# Shaping a minibinder for the phenylalanine–tRNA ligase alpha subunit

How does a small protein grip a surface that is both charged and greasy? This site on the Enterobacteriaceae phenylalanine–tRNA ligase alpha subunit mixes lysines and arginines with methionine, leucine and proline. Covering nonpolar atoms generally pays, while taking water away from a charge has a cost, and a binder has to balance the two.

Target sequence: MSHLAELVASATAAINQASDVAALDNVRVEYLGKKGHLTLQMTTLRELPPEERPAAGAVINEAKEQVQQALNARKASLESAALNARLAAETIDISLPGRRIENGGLAPGYAYHRSY

Starting minibinder, 91 residues: SPRMTLDEAERILRRKVKDPAKRDLILDIIDYIRRNIKDPEDREILAQLALVAIEMAAKGGAAGIRLFLNMLKEFIPVPEEFLRRLRRLEQ

Backbone model:
């Protein structure tokens, strides 16, 4: 298995394991950032004969675009999940009857006289 | 392994890329890097990426320049002018 194929597989696994947008951005930096694994693969093309560099560069570029597309899709999924969880939490807060009713009247002997 | 510089990338650009629109765009990107990025490690990485873009541009098409600008975004904001010139080359 080529090193490029291993990098793409590692990036894909890390993308699928990221649990929130912040973790996903760390994966983006690790693979696609300025010192990311795929960025550094591009800089090693100088070691190839000049006639082979354009084809090898195209293959690396395709791998980078594949990883970027997977990142974009995962980010959208994580953002949707976070929004749905927030909306569900807000709905629960407004739909619950007052818990203050359940707390009333159980303080025998403690009559609080609030002067304010 | 010898360190690639932006000056060496420019010399290779002028020798290998004959299409004036591609050559001038890559040269303007190199000059933008010179003005705005001083870190020697960042400059070395960008010079190597410029060489890849130059070799791809010499073979035809604009995919190498697209790649170069996509990578540059991780270092510094990319002027919209460069993206407009790239889109014209991709037509």
């Amino acid at each position: 298995m080529s090193h490029l194929a291993e990098l793409v597989a590692s990036a894909t696994a890390a993308i699928n394991q990221a649990s929130d947008v912040a973790a996903l951005d760390n994966v983006r930096v690790e693979y696609l950032g300025k010192k990311g694994h795929l960025t550094l693969q591009m800089t090693t093309l100088r070691e190839l004969p000049p006639e082979e560099r354009p084809a090898a560069g195209a293959v690396i570029n395709e791998a980078k675009e594949q990883v970027q597309q997977a990142l974009n899709a995962r980010k959208a999924s994580l953002e949707s999940a976070a929004l749905n969880a927030r909306l569900a939490a807000e709905t629960i807060d407004i739909s619950l009857p007052g818990r203050r009713i359940e707390n009333g009247g159980l303080a025998p002997g403690y009559a609080y006289h609030r002067s304010y | 392994s010898p360190r690639m510089t932006l000056d060496e990338a420019e010399r290779i650009l002028r020798r290998k890329v004959k299409d004036p629109a591609k050559r001038d765009l890559i040269l303007d990107i190199i000059d933008y890097i010179r003005r705005n990025i001083k870190d020697p490690e960042d400059r070395e990485i960008l010079a190597q990426l410029a060489l890849v873009a130059i070799e791809m541009a010499a073979k035809g098409g604009a995919a190498g320049i697209r790649l170069f600008l996509n990578m540059l975004k991780e270092f510094i904001p990319v002027p919209e002018e460069f993206l407009r010139r790239l889109r014209r080359l991709e037509q």

All structures and effects here are computed predictions, with no experimental confirmation. Each candidate is built from and compared with the parent sequence, meaning the best design so far. Target residues are labelled as such, and all others belong to the binder.

## F75L

Binding-wise, the F75L variant is predicted to be severely impaired. In the parent sequence, F75 on helix 4 lies against target K34. With leucine, the binder has no reliable placement, so there are no new contacts to read. A broad ring may cover the lysine's hydrocarbon stem better than leucine can. F75 stays.

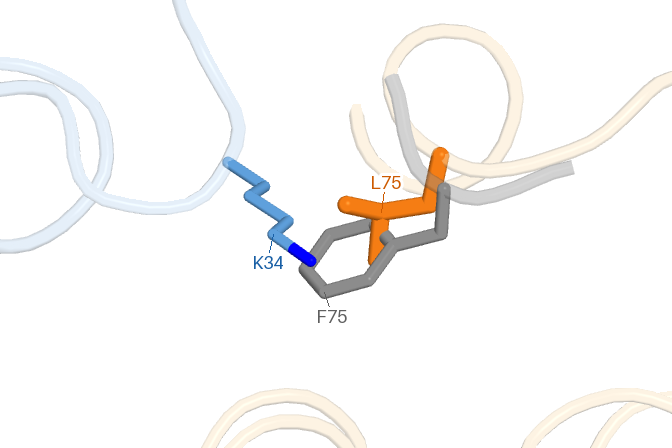
F75L beside target K34, with the old side chain in gray, the new one in orange and the target residue in blue. The close-ups each come from a single predicted structure, whose polar contacts are dashed; the discussion ignores those that don't recur across predictions.

## Q48Y + L67Y

Given Q48Y + L67Y, the binder is expected to bind the target far better. On helix 3, Q48 touches target T43, whereas Y48 rests against target M42 and L45 and hydrogen-bonds to the backbone of target R46. On helix 4, position 67 keeps target N61 and trades target M42 for K64.

A ring at 48 plausibly suits the nonpolar patch, but the whole binder shifts, and neither mutation can be credited alone. This candidate becomes the parent sequence.

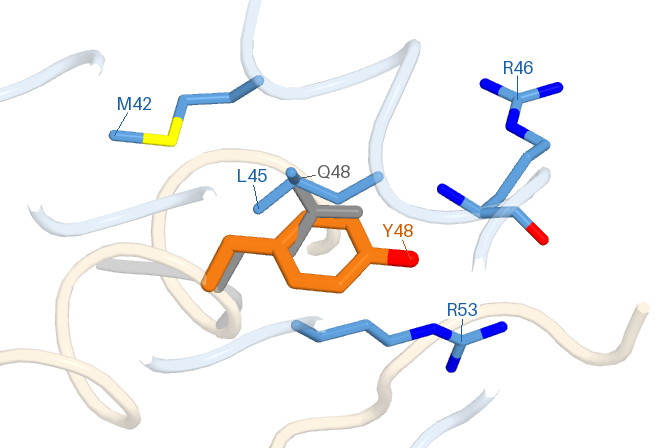
Q48Y among target M42, L45, R46 and R53, with the old binder laid onto the new pose.

## V52D

According to the prediction, V52D greatly diminishes binding. V52 on helix 3 fits against target G57 and A58, and the variant finds no dependable binding position. Those small residues offer no countercharge, so burying an aspartate against them is probably costly. Valine stays.

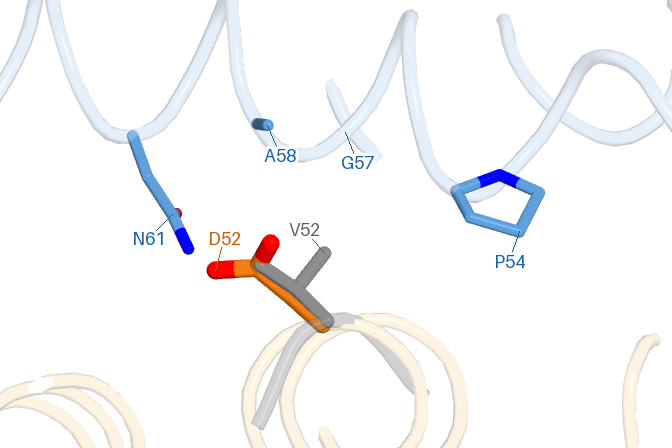
V52D near target P54, G57, A58 and N61, with the variant laid onto the earlier pose.

## E55D

For E55D, the computed verdict is favorable. This helix 3 position touches target P54 with either acid. Elsewhere, D39 gains a salt bridge to target K35 and I45 meets target T39, while D42 loses its bridge to target K34. The shorter side chain may let the helix settle differently, though the local contact does not explain the gain. D55 is carried forward.

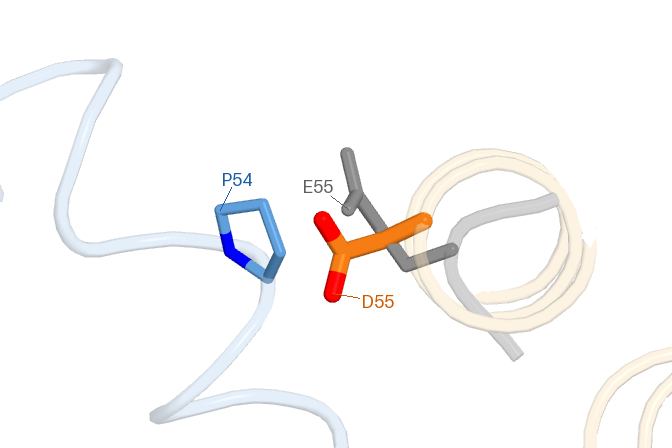
E55D beside target P54.

## E44Q + Y67Q + F75R

As modelled, E44Q + Y67Q + F75R renders the binder far less sticky toward the target. In the parent sequence, E44 forms a salt bridge with target R46, Y67 meets target N61 and E65, and F75 covers target K34. Without that charge and those two rings, no convincing complex emerges. The F75L result makes position 75 a suspect, but any of the three could contribute. None is kept.

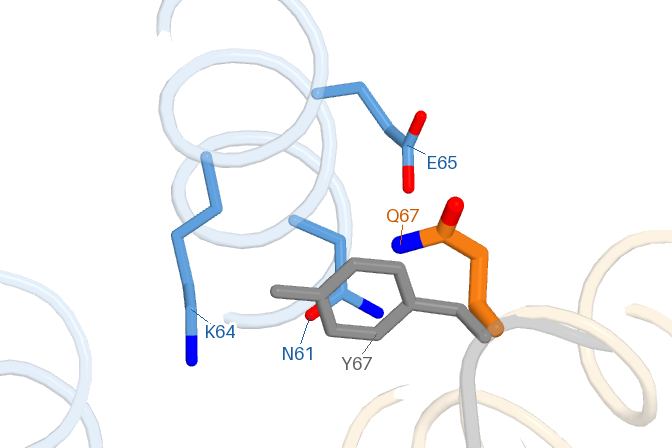
Y67Q near target N61, K64 and E65, with the variant laid onto the earlier pose.

## P2L + E41Y + D55A

Predicted binding is heavily impaired in the P2L + E41Y + D55A variant. Position 41 on helix 3 exchanges a salt bridge to target K35 for contact with target L40. A55 only grazes target P54, and loop position 2 brushes target R53 instead of R46. D39 and D42 also lose their bridges to target K35, so lost charge pairing may be part of the cost. The parent sequence stands.

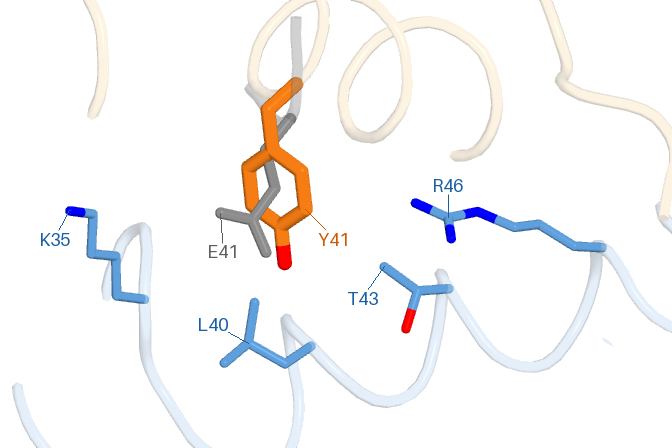
E41Y among target K35, L40, T43 and R46.

## D42G

With D42G, the binder is predicted to bind about as well as before. Glycine on helix 3 gives up the salt bridge to target K35 and makes no lasting contact, and the D39 bridge to that lysine disappears too. These pairs seem dispensable, perhaps because water competes well for exposed charges. The mutation is not adopted.

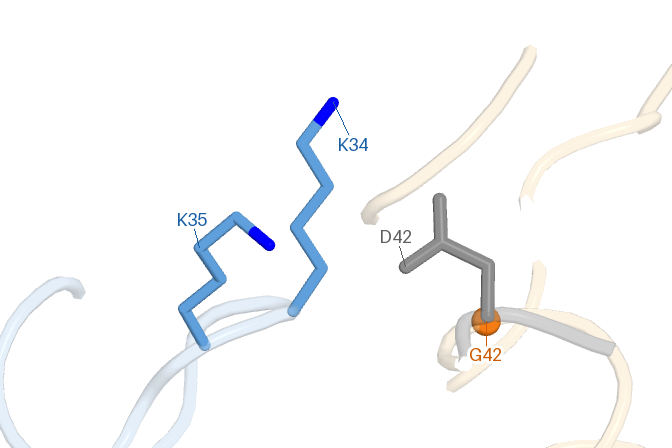
D42G near target K34 and K35.

## E44K

The prediction suggests that E44K sharply diminishes binding. E44 on helix 3 pairs with target R46, and the lysine variant cannot be placed with confidence. Swapping an attraction for a repulsion is the natural explanation, and here the effect belongs to a single mutation. E44 stays.

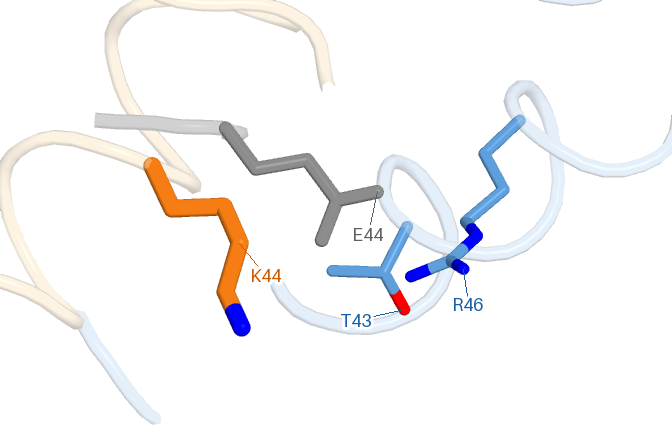
E44K beside target T43 and R46.

## R3E + L49N + M71V

Looking at R3E + L49N + M71V, the predicted verdict is roughly neutral. R3E removes a positive loop charge near target R46 without forming a steady contact. N49 touches target M42 as leucine does, while position 71 on helix 4 leaves target T39 and only skims target K64. Relief of repulsion might offset lost packing, or each change may matter little. The parent sequence is retained.

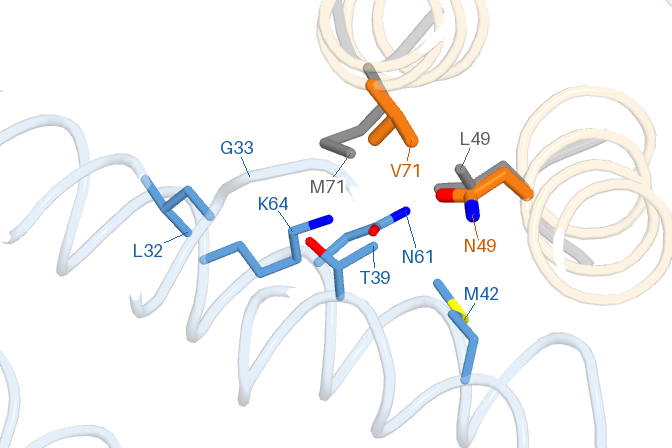
M71V and L49N with target T39, M42, N61 and K64 among the residues shown.

## D42E + Y48F + L49Q

D42E + Y48F + L49Q is expected to make the binder stickier toward the target. All three sit on helix 3. The acid at 42 switches its salt bridge from target K35 to K34. F48 gives up tyrosine's hydrogen bond to the target backbone but nestles among target M42, L45, R46 and R53. Q49 keeps the contact with target M42 and adds a hydrogen bond to target N61.

The hydroxyl at 48 thus appears unnecessary, although the gain cannot be assigned to one mutation. All three enter the parent sequence.

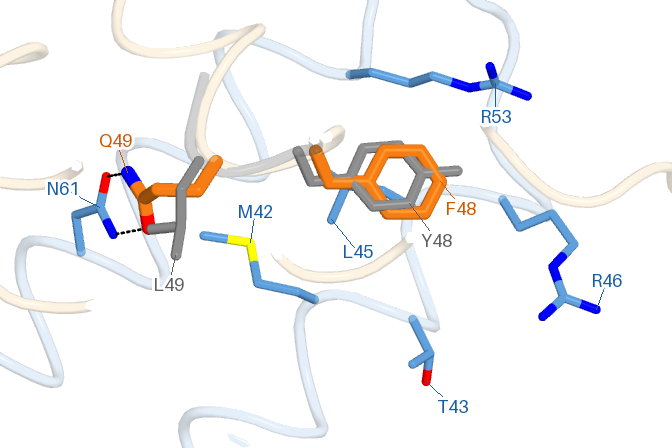
Y48F and L49Q among target M42, T43, L45, R46, R53 and N61.

## R3Q + Q49A + Y67L

In modelled binding, the R3Q + Q49A + Y67L variant is essentially unchanged. Q3 removes the like charge beside target R46. A49 loses the hydrogen bond to target N61 and scarcely reaches target M42, while L67 touches target N61 as tyrosine does. Neither Q49 nor Y67 looks essential here, though a new hydrogen bond from S1 to the backbone of target R46 may compensate. Nothing is carried forward.

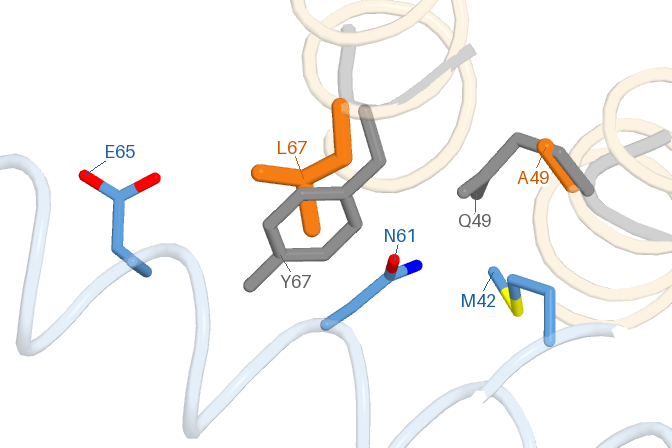
Y67L and Q49A near target M42, N61 and E65.

## S1P + F48I

If the binder is given S1P + F48I, it is predicted to bind worse. I48 still meets target M42 and L45 but lacks the ring's reach to target R46 and R53. At the chain's tip, position 1 moves from target R46 to E47. Reduced coverage at 48 is a plausible cause, though the proline may share the blame. Both are dropped.

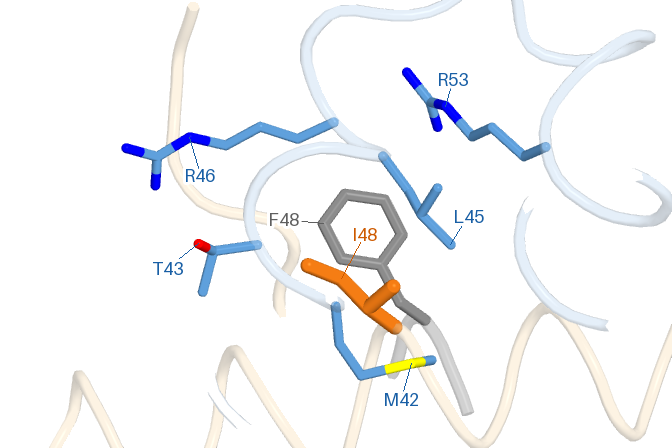
F48I among target M42, T43, L45, R46 and R53.

## E44D + I45L

Going by the prediction, E44D + I45L diminishes binding. Aspartate keeps the charge but is one carbon shorter, and the salt bridge to target R46 fades to a glancing touch. Next door on helix 3, L45 retains isoleucine's contact with target M42 but loses target T43. Reach and shape seem to matter even in such conservative swaps. The parent sequence stands.

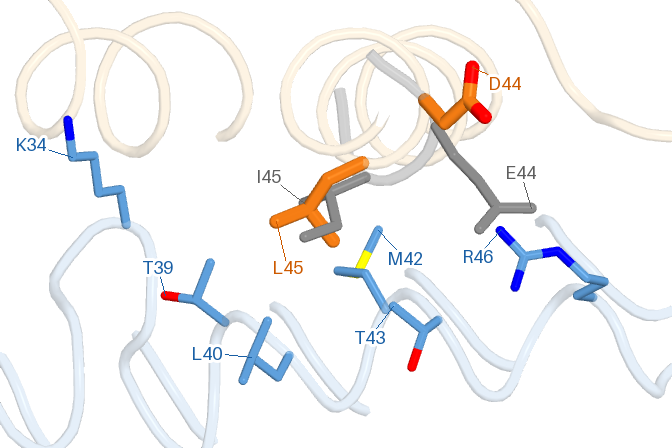
I45L and E44D near target T39, M42, T43 and R46.

## E42R + E44D

On E42R + E44D, the computed verdict is unfavorable. R42 still touches target K34, but in place of a salt bridge it brings positive charge close to target K34 and K35. D44 again falls short of pairing with target R46. Both changes probably spoil the charge match, and neither is kept.

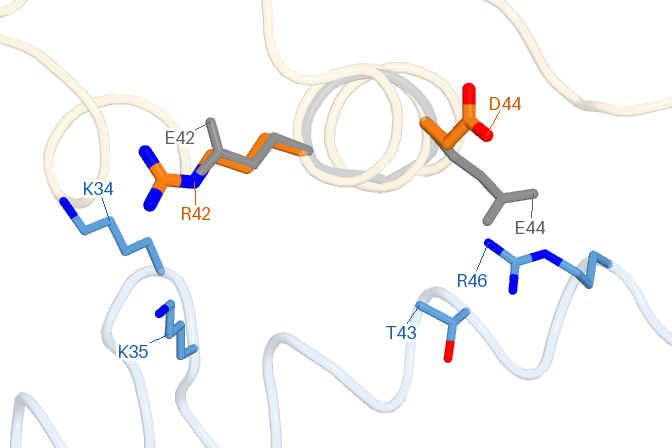
E42R and E44D near target K34, K35, T43 and R46.

## S1M + L51I + E74V

S1M + L51I + E74V is predicted to leave the binder about as sticky as before. Position 1 stays against target R46, and position 51 moves from target R53 to P54. On helix 4, V74 keeps target G33 and K34 but loses target L32 and the salt bridge to target R28. That bridge looks expendable here, perhaps offset as I45 and M71 gain contact with target T39. The parent sequence is retained.

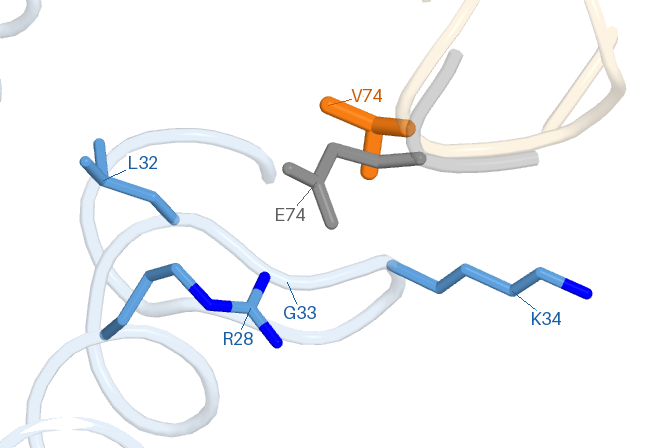
E74V beside target R28, L32, G33 and K34.

## P2Y + E41W + M56Y

Binding-wise, the P2Y + E41W + M56Y variant is expected to be impaired. The original residues make faint or no steady contact, whereas Y2 meets target R53, W41 meets target K35 and L40, and Y56 rests on target A58. These added contacts do not explain the decline, though removing an acid near the target's lysines may contribute. The candidate is set aside.

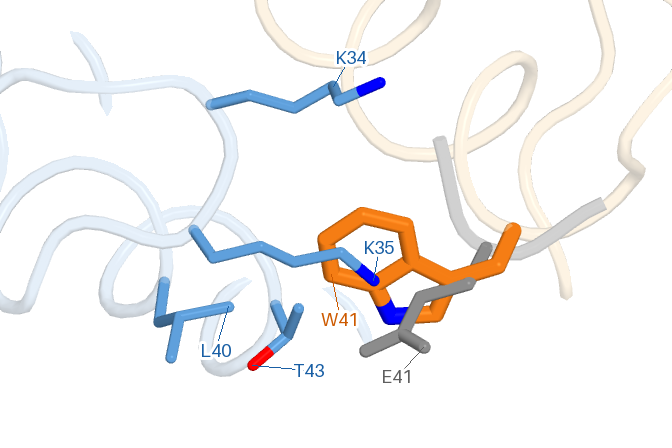
E41W among target K34, K35, L40 and T43.

## E44G + F48Y + F75R

Carrying E44G + F48Y + F75R, the binder is predicted to bind far worse, and no trustworthy arrangement emerges. The mutations remove the acid paired with target R46, add a hydroxyl to the ring on target M42 and L45, and replace the ring on target K34 with a positive charge. Since earlier parent sequences accommodate Y48, suspicion falls mainly on positions 44 and 75. None is kept.

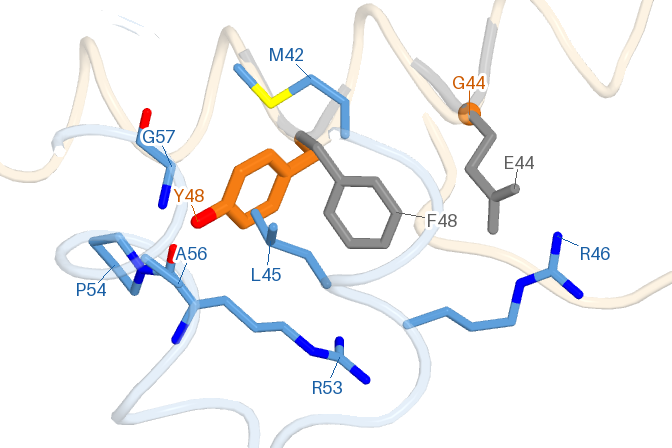
F48Y and E44G near target M42, L45, R46 and R53, with the variant laid onto the earlier pose.

## E44T + I45V

The prediction indicates that E44T + I45V diminishes binding. Short, neutral T44 cannot form the salt bridge and only brushes target R46. Where I45 sits against target M42 and T43, V45 makes faint contacts with these and with target T39 and L40. Both side chains seem too short for the gap. The parent sequence stands.

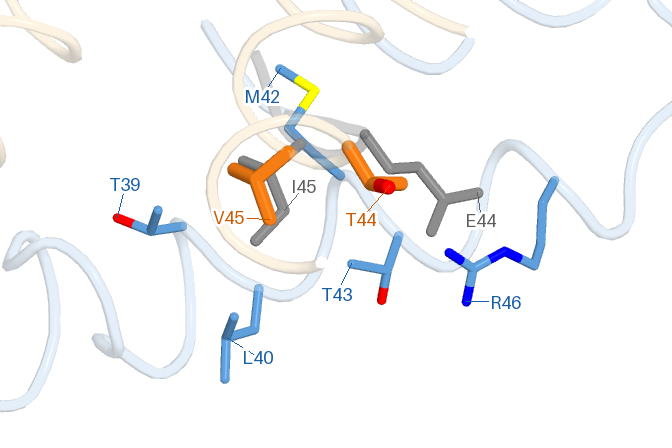
I45V and E44T near target T39, L40, M42, T43 and R46.

## The top-ranked design

The best design overall is the D42E + Y48F + L49Q candidate, which differs from the start by D42E + Q48F + L49Q + E55D + L67Y. It is predicted to bind far better than the start, with a confidently modelled interface.

Final sequence: SPRMTLDEAERILRRKVKDPAKRDLILDIIDYIRRNIKDPEEREILAFQALVAIDMAAKGGAAGIRYFLNMLKEFIPVPEEFLRRLRRLEQ

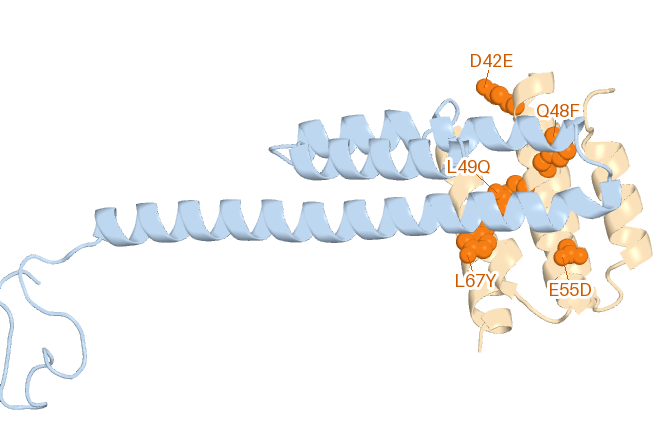
The final complex, with the target in pale blue, the binder in pale orange and side chains that differ from the start as orange spheres.

## What this target wants

The predictions favor an interface carried by helices 3 and 4, with nonpolar packing flanked by acids. Single mutations give the clearest support to glutamate at 44 for target R46, a compact nonpolar valine at 52 against target G57 and A58, and phenylalanine at 75 on target K34. They also favor aspartate over glutamate at 55, beside target P54.

Combined mutations point, less directly, to an aromatic ring at 48 spanning target M42, L45, R46 and R53, isoleucine at 45 against target M42 and T43, and some negative charge around 41 and 42 for target K34 and K35. Positions 3, 49, 71 and 74 appear more forgiving, and 67 accepts leucine as well as tyrosine in the combination tried.

The predictions argue against shortening or reversing the acid at 44, putting an acid at 52, removing the rings at 48 or 75, and pointing positive charges at the target's lysines. Nor do they reward bulk for its own sake: what they favor is a side chain whose charge, length and shape suit the patch it faces.